# Antibody Fv design against a PhnA N-terminal domain protein

The target is a PhnA protein N-terminal proteobacterial domain-containing protein from the PVC group, or possibly one domain of it. Its site spans helices and adjoining loops, with tyrosines set among asparagines and acidic residues.

Target sequence: MSTGFQGKFHRQNMLSRFAKDLVRRSRSHCELCEKNGVKLDVYELPPLEKEPFVDGCIFICDDCRKQIIEPKKMIPSDWRCLNNALYSEVPAVQAMSFRLLRRLVKKDERWAEELLENAYLDPEVEEWANAAE

Starting antibody Fv: VH: EVQLVQSGAEVKKPGESLKISCKGSGYTFTKYVIGWVRQMPGKGLEWMGIIIIDKSETRYSPSFQGQVTISADKSISTAYLQWSSLKASDTAMYYCARIPHANKSFDLWGRGTLVTVSS VL: QSVLTQPPSVSGAPGQRVTISCTGSSSDTEDLPPVHWYQQLPGTAPKLLIYGNNKRPSGVPDRFSGSKSGTSASLAITGLQAEDEADYYCQSLDVSLKGGFVFGTGTKVTVL

Structure prediction before any mutation:
Amino acid sequence: MSTGFQGKFHRQNMLSRFAKDLVRRSRSHCELCEKNGVKLDVYELPPLEKEPFVDGCIFICDDCRKQIIEPKKMIPSDWRCLNNALYSEVPAVQAMSFRLLRRLVKKDERWAEELLENAYLDPEVEEWANAAE
Amino acid sequence: EVQLVQSGAEVKKPGESLKISCKGSGYTFTKYVIGWVRQMPGKGLEWMGIIIIDKSETRYSPSFQGQVTISADKSISTAYLQWSSLKASDTAMYYCARIPHANKSFDLWGRGTLVTVSS
Amino acid sequence: QSVLTQPPSVSGAPGQRVTISCTGSSSDTEDLPPVHWYQQLPGTAPKLLIYGNNKRPSGVPDRFSGSKSGTSASLAITGLQAEDEADYYCQSLDVSLKGGFVFGTGTKVTVL
């Protein structure tokens, strides 16, 4: 992974090239909360690969992004959408949903614990979910 | 061809044991869940239980917990539904179905095994 | 244990539109998990018709469509044809049970 200012700028340019594919994949909806009619942006799931790839990304609204980046400001009631997102056909969305549910369990959300107990992801997706956080 | 092949119809008496089978072919058996569904004559679909093949883990509907045993043999891509002692009320059609981990739909169904239990 | 309630029957003439509702428990504060729909033609096994609320598997005509809002889901059949006469079931996860599933009560569609 490139470091410094030039590497960050170069990576952002590559991510912007995914936008057309991500708009199509998401049907212009936030891939977590399904909100439409709002600005959506690329979010790369950690751990970051040397080169970004579209299947390692999710396409989400600003409200979801802010809560992902600042876990202490997470509002549990905003995340009932994970009832749907955990069952997405997009592996990155599944992996991120799994991680978000684990955060909610740490915040004593019983409904999140029940969803995790019912989750049986493909082994590769579960490994990805566990690789960070 | 992707399919689930169920064992043939059964005619049994109350108190007898029974084990019916569901063989998956044309796909990677261990990447899916197998569910069992009962349909009593003229009635709707009732979820009985599942086996998560790659974990060898079973889960049962409360109505069927302790009433049946679900198992699988990975080496021959086959799931089983088993009774130790049949009752007349067990007369029904029994379907197996494949369930993808991601969306939890029943995306492929066997043709069913008719079980008739009468004196 | 959750219940998904459907009307026992609906009917329509050829070419008309019919809808089938699928309604979860009376708790208005809980969204349904993804809803799937199955068609069971007389004497046959069920077949997946709609998954993930509104997605069609390959081979399912686009006159079948699904939607979900809150605790309710709906299947719509437009351009109703005689071959659509069947029983229809919704299905979702039963979040009150570990690893649980629930099928709707079923709806018989009659083509007049």

Binder residues are marked HC (heavy chain) or LC (light chain) and numbered sequentially along each chain; unmarked residues belong to the target. All structures and binding outcomes here are computed rather than measured.

At the start, HC Val33, HC Ile50, HC Ile52 and HC His101 surround target Tyr120. LC Pro34 and LC Leu93 lie against Tyr87, and HC Lys104 touches both rings. The starting design is the first running best.

1. With HC K104R introduced, the predicted affinity for the target rises. In CDR-H3, arginine lies against Tyr87 and Tyr120 as lysine does, but also hydrogen bonds to the Asn118 backbone, which its broad guanidinium group may reach more easily. LC Glu30 also gains a salt bridge with Arg80. The replacement is kept.

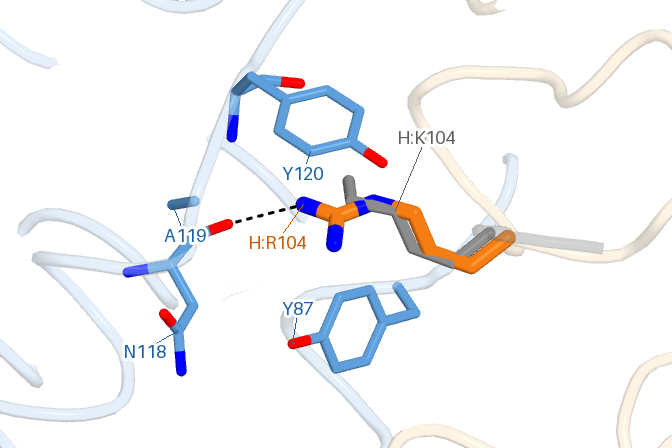
HC K104R beside target Tyr87, Asn118 and Tyr120, with the old side chain gray, the new one orange and target residues blue. Here and below, any dashes link polar atoms that lie close in one sampled model; a bond that most other predictions lack is treated as absent in the text.

2. This design carries LC E30D, and is predicted to bind about as before. The shorter acid in CDR-L1 preserves the salt bridge with Arg80, so either length seems to serve. The running best stays.

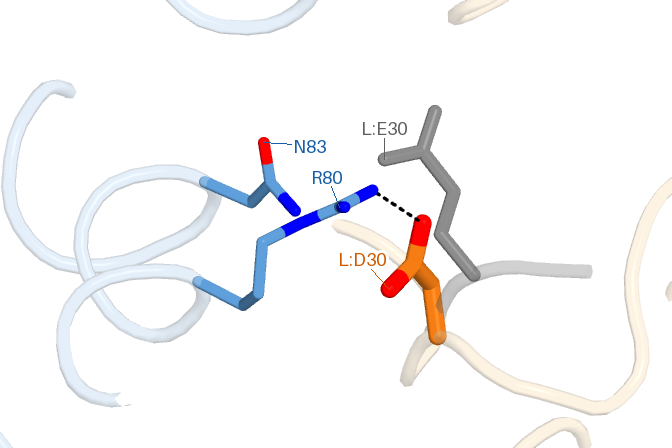
LC E30D with target Arg80 and Asn83.

3. HC A102S leaves the binder's modelled hold tighter than that of the running best. Alanine in CDR-H3 only grazes Tyr87, Ser88 and Gln94; serine does likewise and also brushes Glu89. A small hydroxyl may suit these polar neighbors, though the contacts explain little. The replacement is kept, although LC Glu30 loses its salt bridge with Arg80.

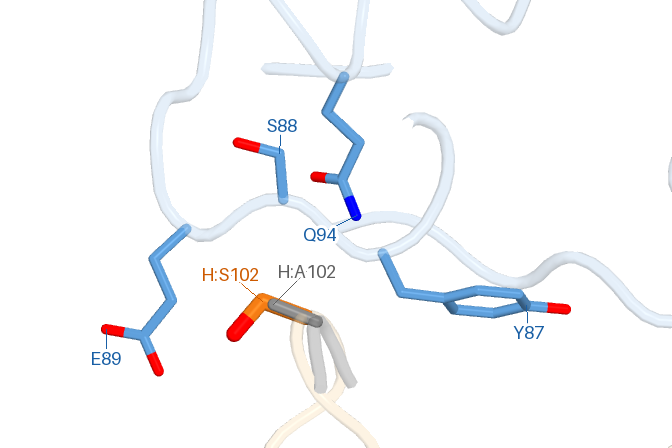
HC A102S with target Tyr87, Ser88, Glu89 and Gln94.

4. The variant with HC S102F, LC L97G and LC K98N is predicted to bind less tightly than the running best. Phenylalanine presses against Ser88 and Glu89, and HC Asn103 loses its hydrogen bond to Glu89. Both CDR-L3 positions make only glancing contact before and after. A bulky ring may fit this polar spot poorly, but its effect is not isolated. None is kept.

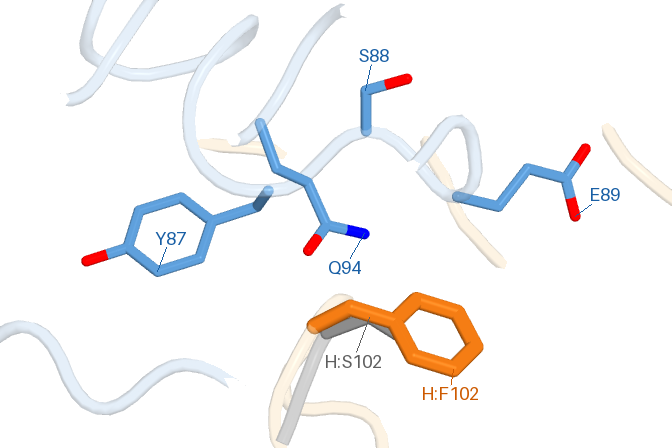
HC S102F with target Tyr87, Ser88, Glu89 and Gln94.

5. The thing to know about HC R104W, LC L32K and LC K55E is that together they greatly weaken the predicted interaction. Tryptophan still touches both tyrosines but lacks the hydrogen bond arginine now makes to the Tyr120 backbone. HC Val33 and HC His101 lose their packing against Tyr120, suggesting a disturbed fit around that ring. LC Lys32 stays peripheral. New contacts, including a salt bridge from LC Glu55 to Arg27, do not compensate, and the design is dropped.

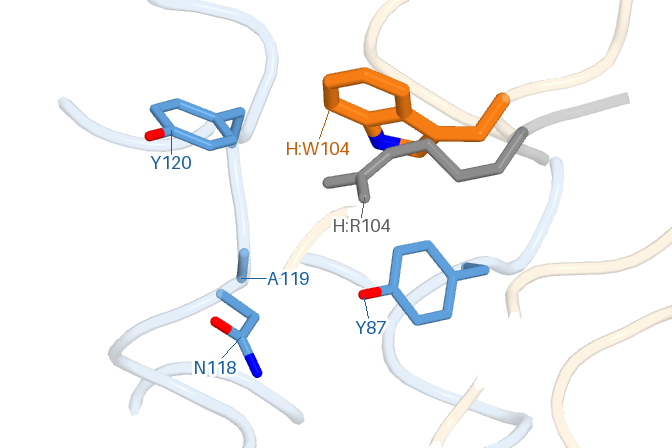
HC R104W with target Tyr87, Asn118 and Tyr120.

6. With HC R104E, LC Y51N and LC V95D introduced, predicted affinity falls steeply. The binder cannot be placed reliably, so its new contacts are unknown. In the running best, HC Arg104 meets both tyrosines, framework LC Tyr51 meets Glu89, and LC Val95 meets Leu115. Losing these side chains while adding acids near an acidic surface is a plausible cause. None is kept.

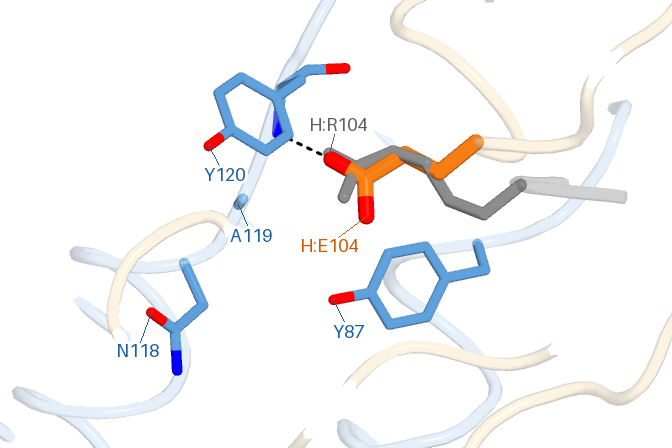
HC R104E with target Tyr87, Asn118 and Tyr120.

7. Given LC D31E, the binder is expected to bind much as before. This CDR-L1 residue retains its backbone hydrogen bond to Asn83, and the longer side chain adds one to Asn84 without evident benefit. The running best stays.

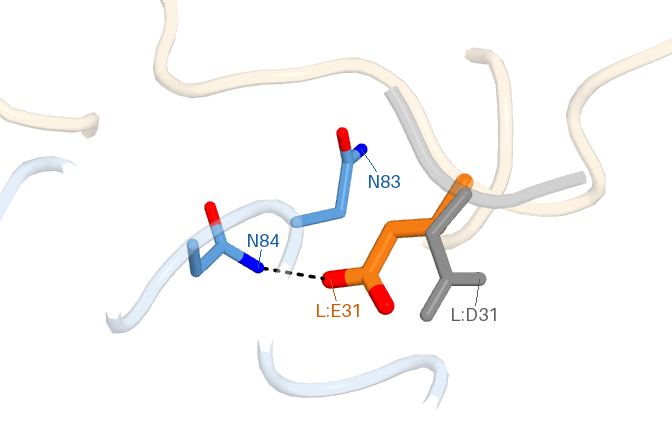
LC D31E with target Asn83 and Asn84.

8. HC H101R, LC D31E and LC V95L together leave the predicted hold tighter. In CDR-H3, arginine turns histidine's hydrogen bond with Asp122 into a salt bridge and bonds to the Leu121 backbone. In CDR-L3, leucine extends valine's contact with Leu115 to Glu114 and Asn118, and the loop gains backbone hydrogen bonds to Asn118 and Tyr120. LC Glu31 again reaches Asn84. Since that replacement is neutral alone, charge pairing and fuller packing are likelier causes, though their shares are unknown. All three are kept.

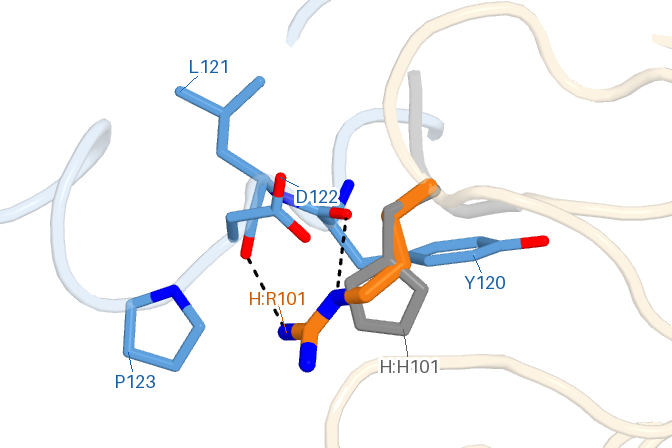
HC H101R with target Tyr120, Leu121 and Asp122.

9. The complex with the HC R101Y, LC T29V and LC L95V variant is modelled as less tight than with the running best. Tyrosine lies along Tyr120 to Pro123 but cannot form the Asp122 salt bridge. LC Val95 loses leucine's contacts, and LC position 29 has no stable contact either way. Undoing the charge pair and the leucine packing may both cost. The design is dropped.

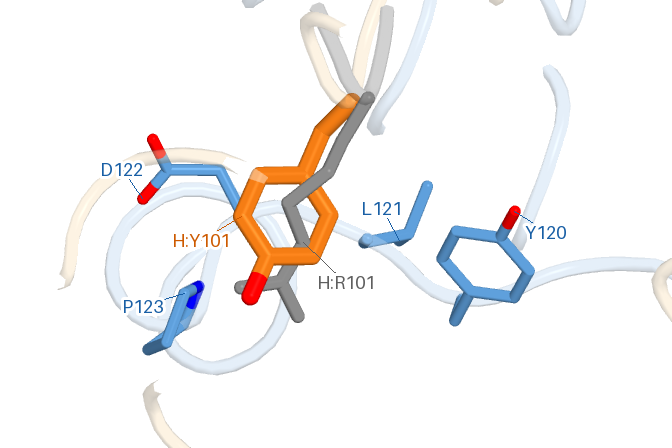
HC R101Y with target Tyr120, Asp122 and Pro123.

10. The thing to know about LC P33L is that it strengthens the computed interaction. Proline in CDR-L1 only skims Asn83, whereas leucine rests against it. LC Glu31 and LC Leu32 lose hydrogen bonds to the Asn83 and Asn84 patch, so closer packing or a freer loop apparently matters more. The replacement is kept.

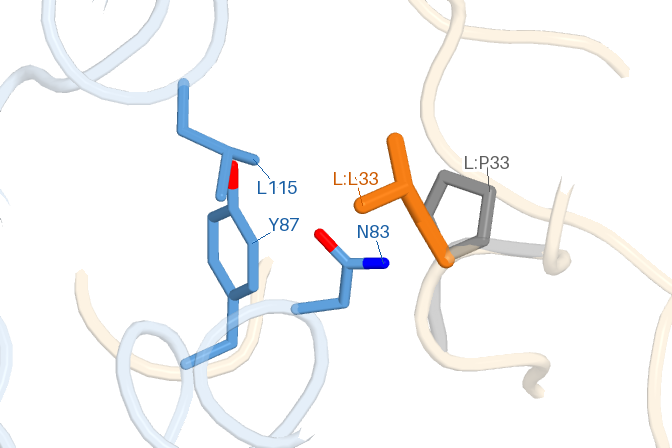
LC P33L with target Asn83, Tyr87 and Leu115.

11. With LC E30G introduced, predicted affinity holds steady. Neither residue contacts the target consistently. LC Glu31 gains a salt bridge with Arg80 and a hydrogen bond to Asn83, perhaps offset by LC Asp28 approaching the like charge of Glu114. The running best stays.

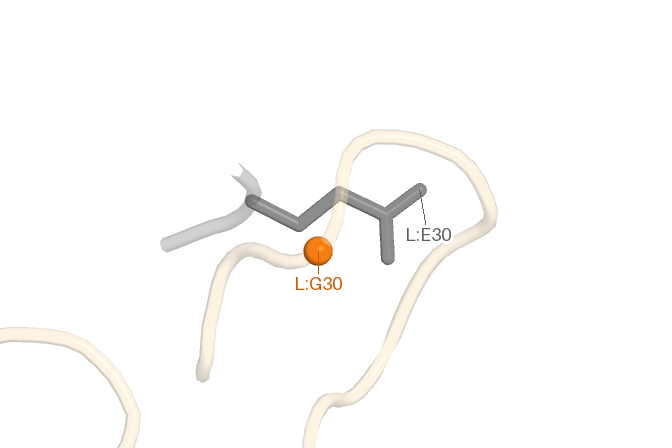
LC E30G, with no target residue near enough to draw.

12. This design carries HC I99V, and is predicted to bind about as before. Neither side chain makes lasting target contact from this CDR-H3 position, which may be why trimming a methyl group matters little. The running best is unchanged.

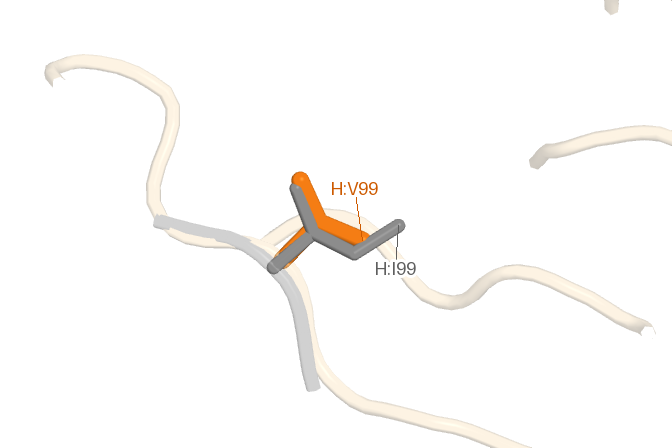
HC I99V, with no target residue within drawing range.

13. LC L97H leaves the modelled hold about as it was. This CDR-L3 position makes no stable contact as either hydrophobic leucine or polar histidine, and seems tolerant of both. Leucine stays.

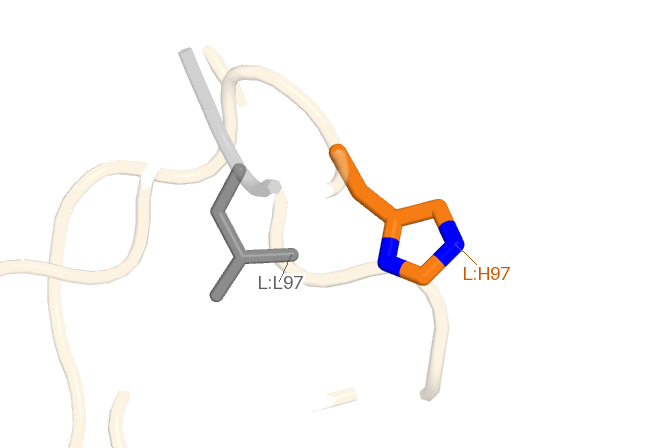
LC L97H, with no target residue close enough to show.

14. The HC S102L variant is predicted to bind far less tightly than the running best. Leucine retains serine's backbone hydrogen bond to Gln94 and adds packing against Glu89 and Gln94. However, HC Arg101 loses its packing against Tyr120, and HC Lys31 its salt bridge with Glu124. Hydrophobic bulk among polar residues probably shifts the heavy chain, consistent with design 4. Serine stays.

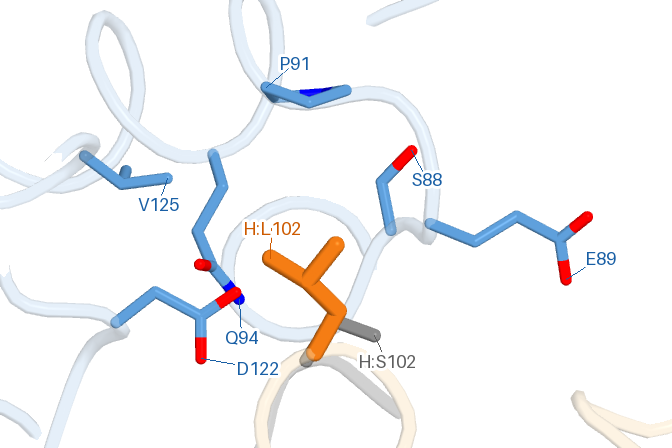
HC S102L with target Ser88, Glu89 and Gln94.

15. The thing to know about HC R104K is that it leaves the predicted interaction essentially alone. Lysine touches both tyrosines and bonds to the backbone of Ala119 instead of Asn118, while HC Arg59 gains contacts with Glu117 and Tyr120. Arginine's advantage in design 1 thus seems to depend on its surroundings. The running best retains arginine.

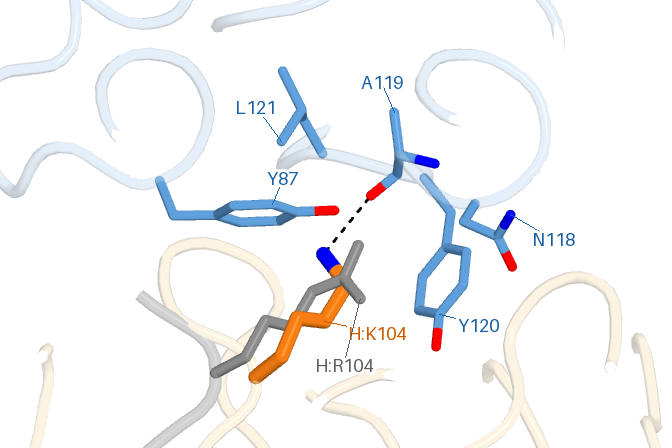
HC R104K with target Tyr87, Asn118, Ala119 and Tyr120.

16. With HC I52Y, HC S102G and LC L33Y introduced, computed affinity falls sharply. HC Tyr52 in CDR-H2 still meets Tyr120, and LC Tyr33 reaches Leu115 as well as Asn83. Glycine bonds to the Tyr120 backbone in place of Gln94, while HC Arg104 loses its bond to Asn118 and LC Leu95 its packing against Glu114. Larger rings and a more flexible CDR-H3 may rearrange the interface, but no single replacement can be blamed. None is kept.

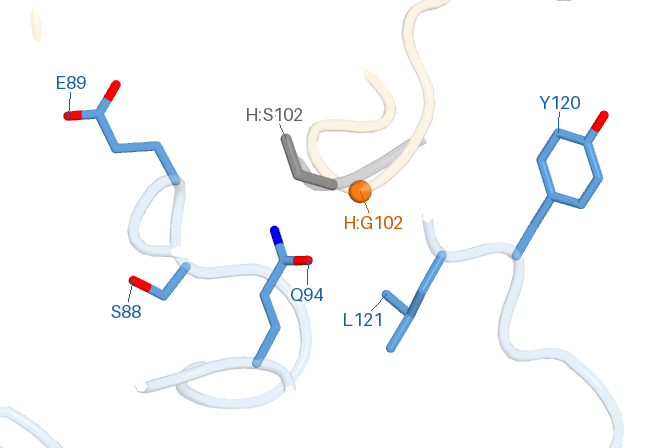
HC S102G with target Glu89, Gln94 and Tyr120.

17. Given HC I99V, LC E30G and LC F101T, the binder is predicted to bind the target more readily. HC Val99 now grazes Tyr120, LC Thr101 in CDR-L3 gives up phenylalanine's faint contact with it, and LC Gly30 has no stable contact. The effect looks indirect: HC Arg104 gains hydrogen bonds to Tyr87 and Asn118, and LC Thr29 settles against Arg80, although some polar contacts elsewhere disappear. The first two replacements are neutral singly, which points to LC F101T or the combination. All three are kept.

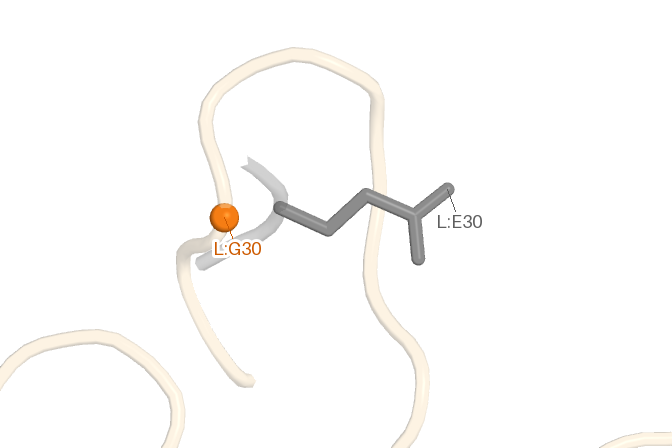
LC E30G, with no target residue near enough to show.

Design 17 is the overall best, with a confidently modelled interface and far better predicted binding than the start. It carries I99V, H101R, A102S and K104R on HC, and E30G, D31E, P33L, V95L and F101T on LC.

Final design: VH: EVQLVQSGAEVKKPGESLKISCKGSGYTFTKYVIGWVRQMPGKGLEWMGIIIIDKSETRYSPSFQGQVTISADKSISTAYLQWSSLKASDTAMYYCARVPRSNRSFDLWGRGTLVTVSS VL: QSVLTQPPSVSGAPGQRVTISCTGSSSDTGELLPVHWYQQLPGTAPKLLIYGNNKRPSGVPDRFSGSKSGTSASLAITGLQAEDEADYYCQSLDLSLKGGTVFGTGTKVTVL

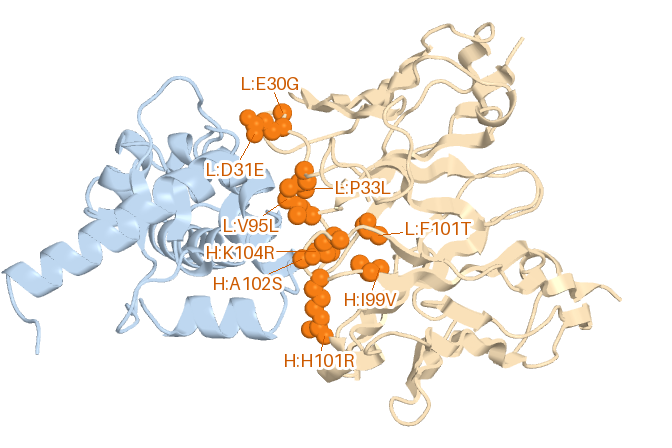
The whole final complex, with the target pale blue, the binder pale orange and side chains that differ from the start as orange spheres.

The predictions favor a binder built around target Tyr120 and Tyr87. Aliphatic HC Val33, HC Ile50 and HC Ile52 cradle the former, LC Pro34 and LC Leu93 cover the latter, and a long positive side chain, arginine or lysine, at HC 104 spans both. They also favor arginine at HC 101 beside Asp122, a small polar serine at HC 102 near Gln94, and leucines at LC 33 against Asn83 and LC 95 against Glu114, Leu115 and Asn118. Around these, the CDR-L3 backbone hydrogen bonds to Asn118, LC Tyr51 to Glu89, and LC Asn53 and LC Lys68 to Asn84.

The clearest thing the predictions disfavor is hydrophobic bulk at HC 102. Tryptophan or glutamate at HC 104, tyrosine at HC 101 and glycine at HC 102 are also suspect, though each appears only alongside other replacements. Extra polar contacts at the rim bring little predicted gain by themselves, so preserving the fit around the target's tyrosines comes first.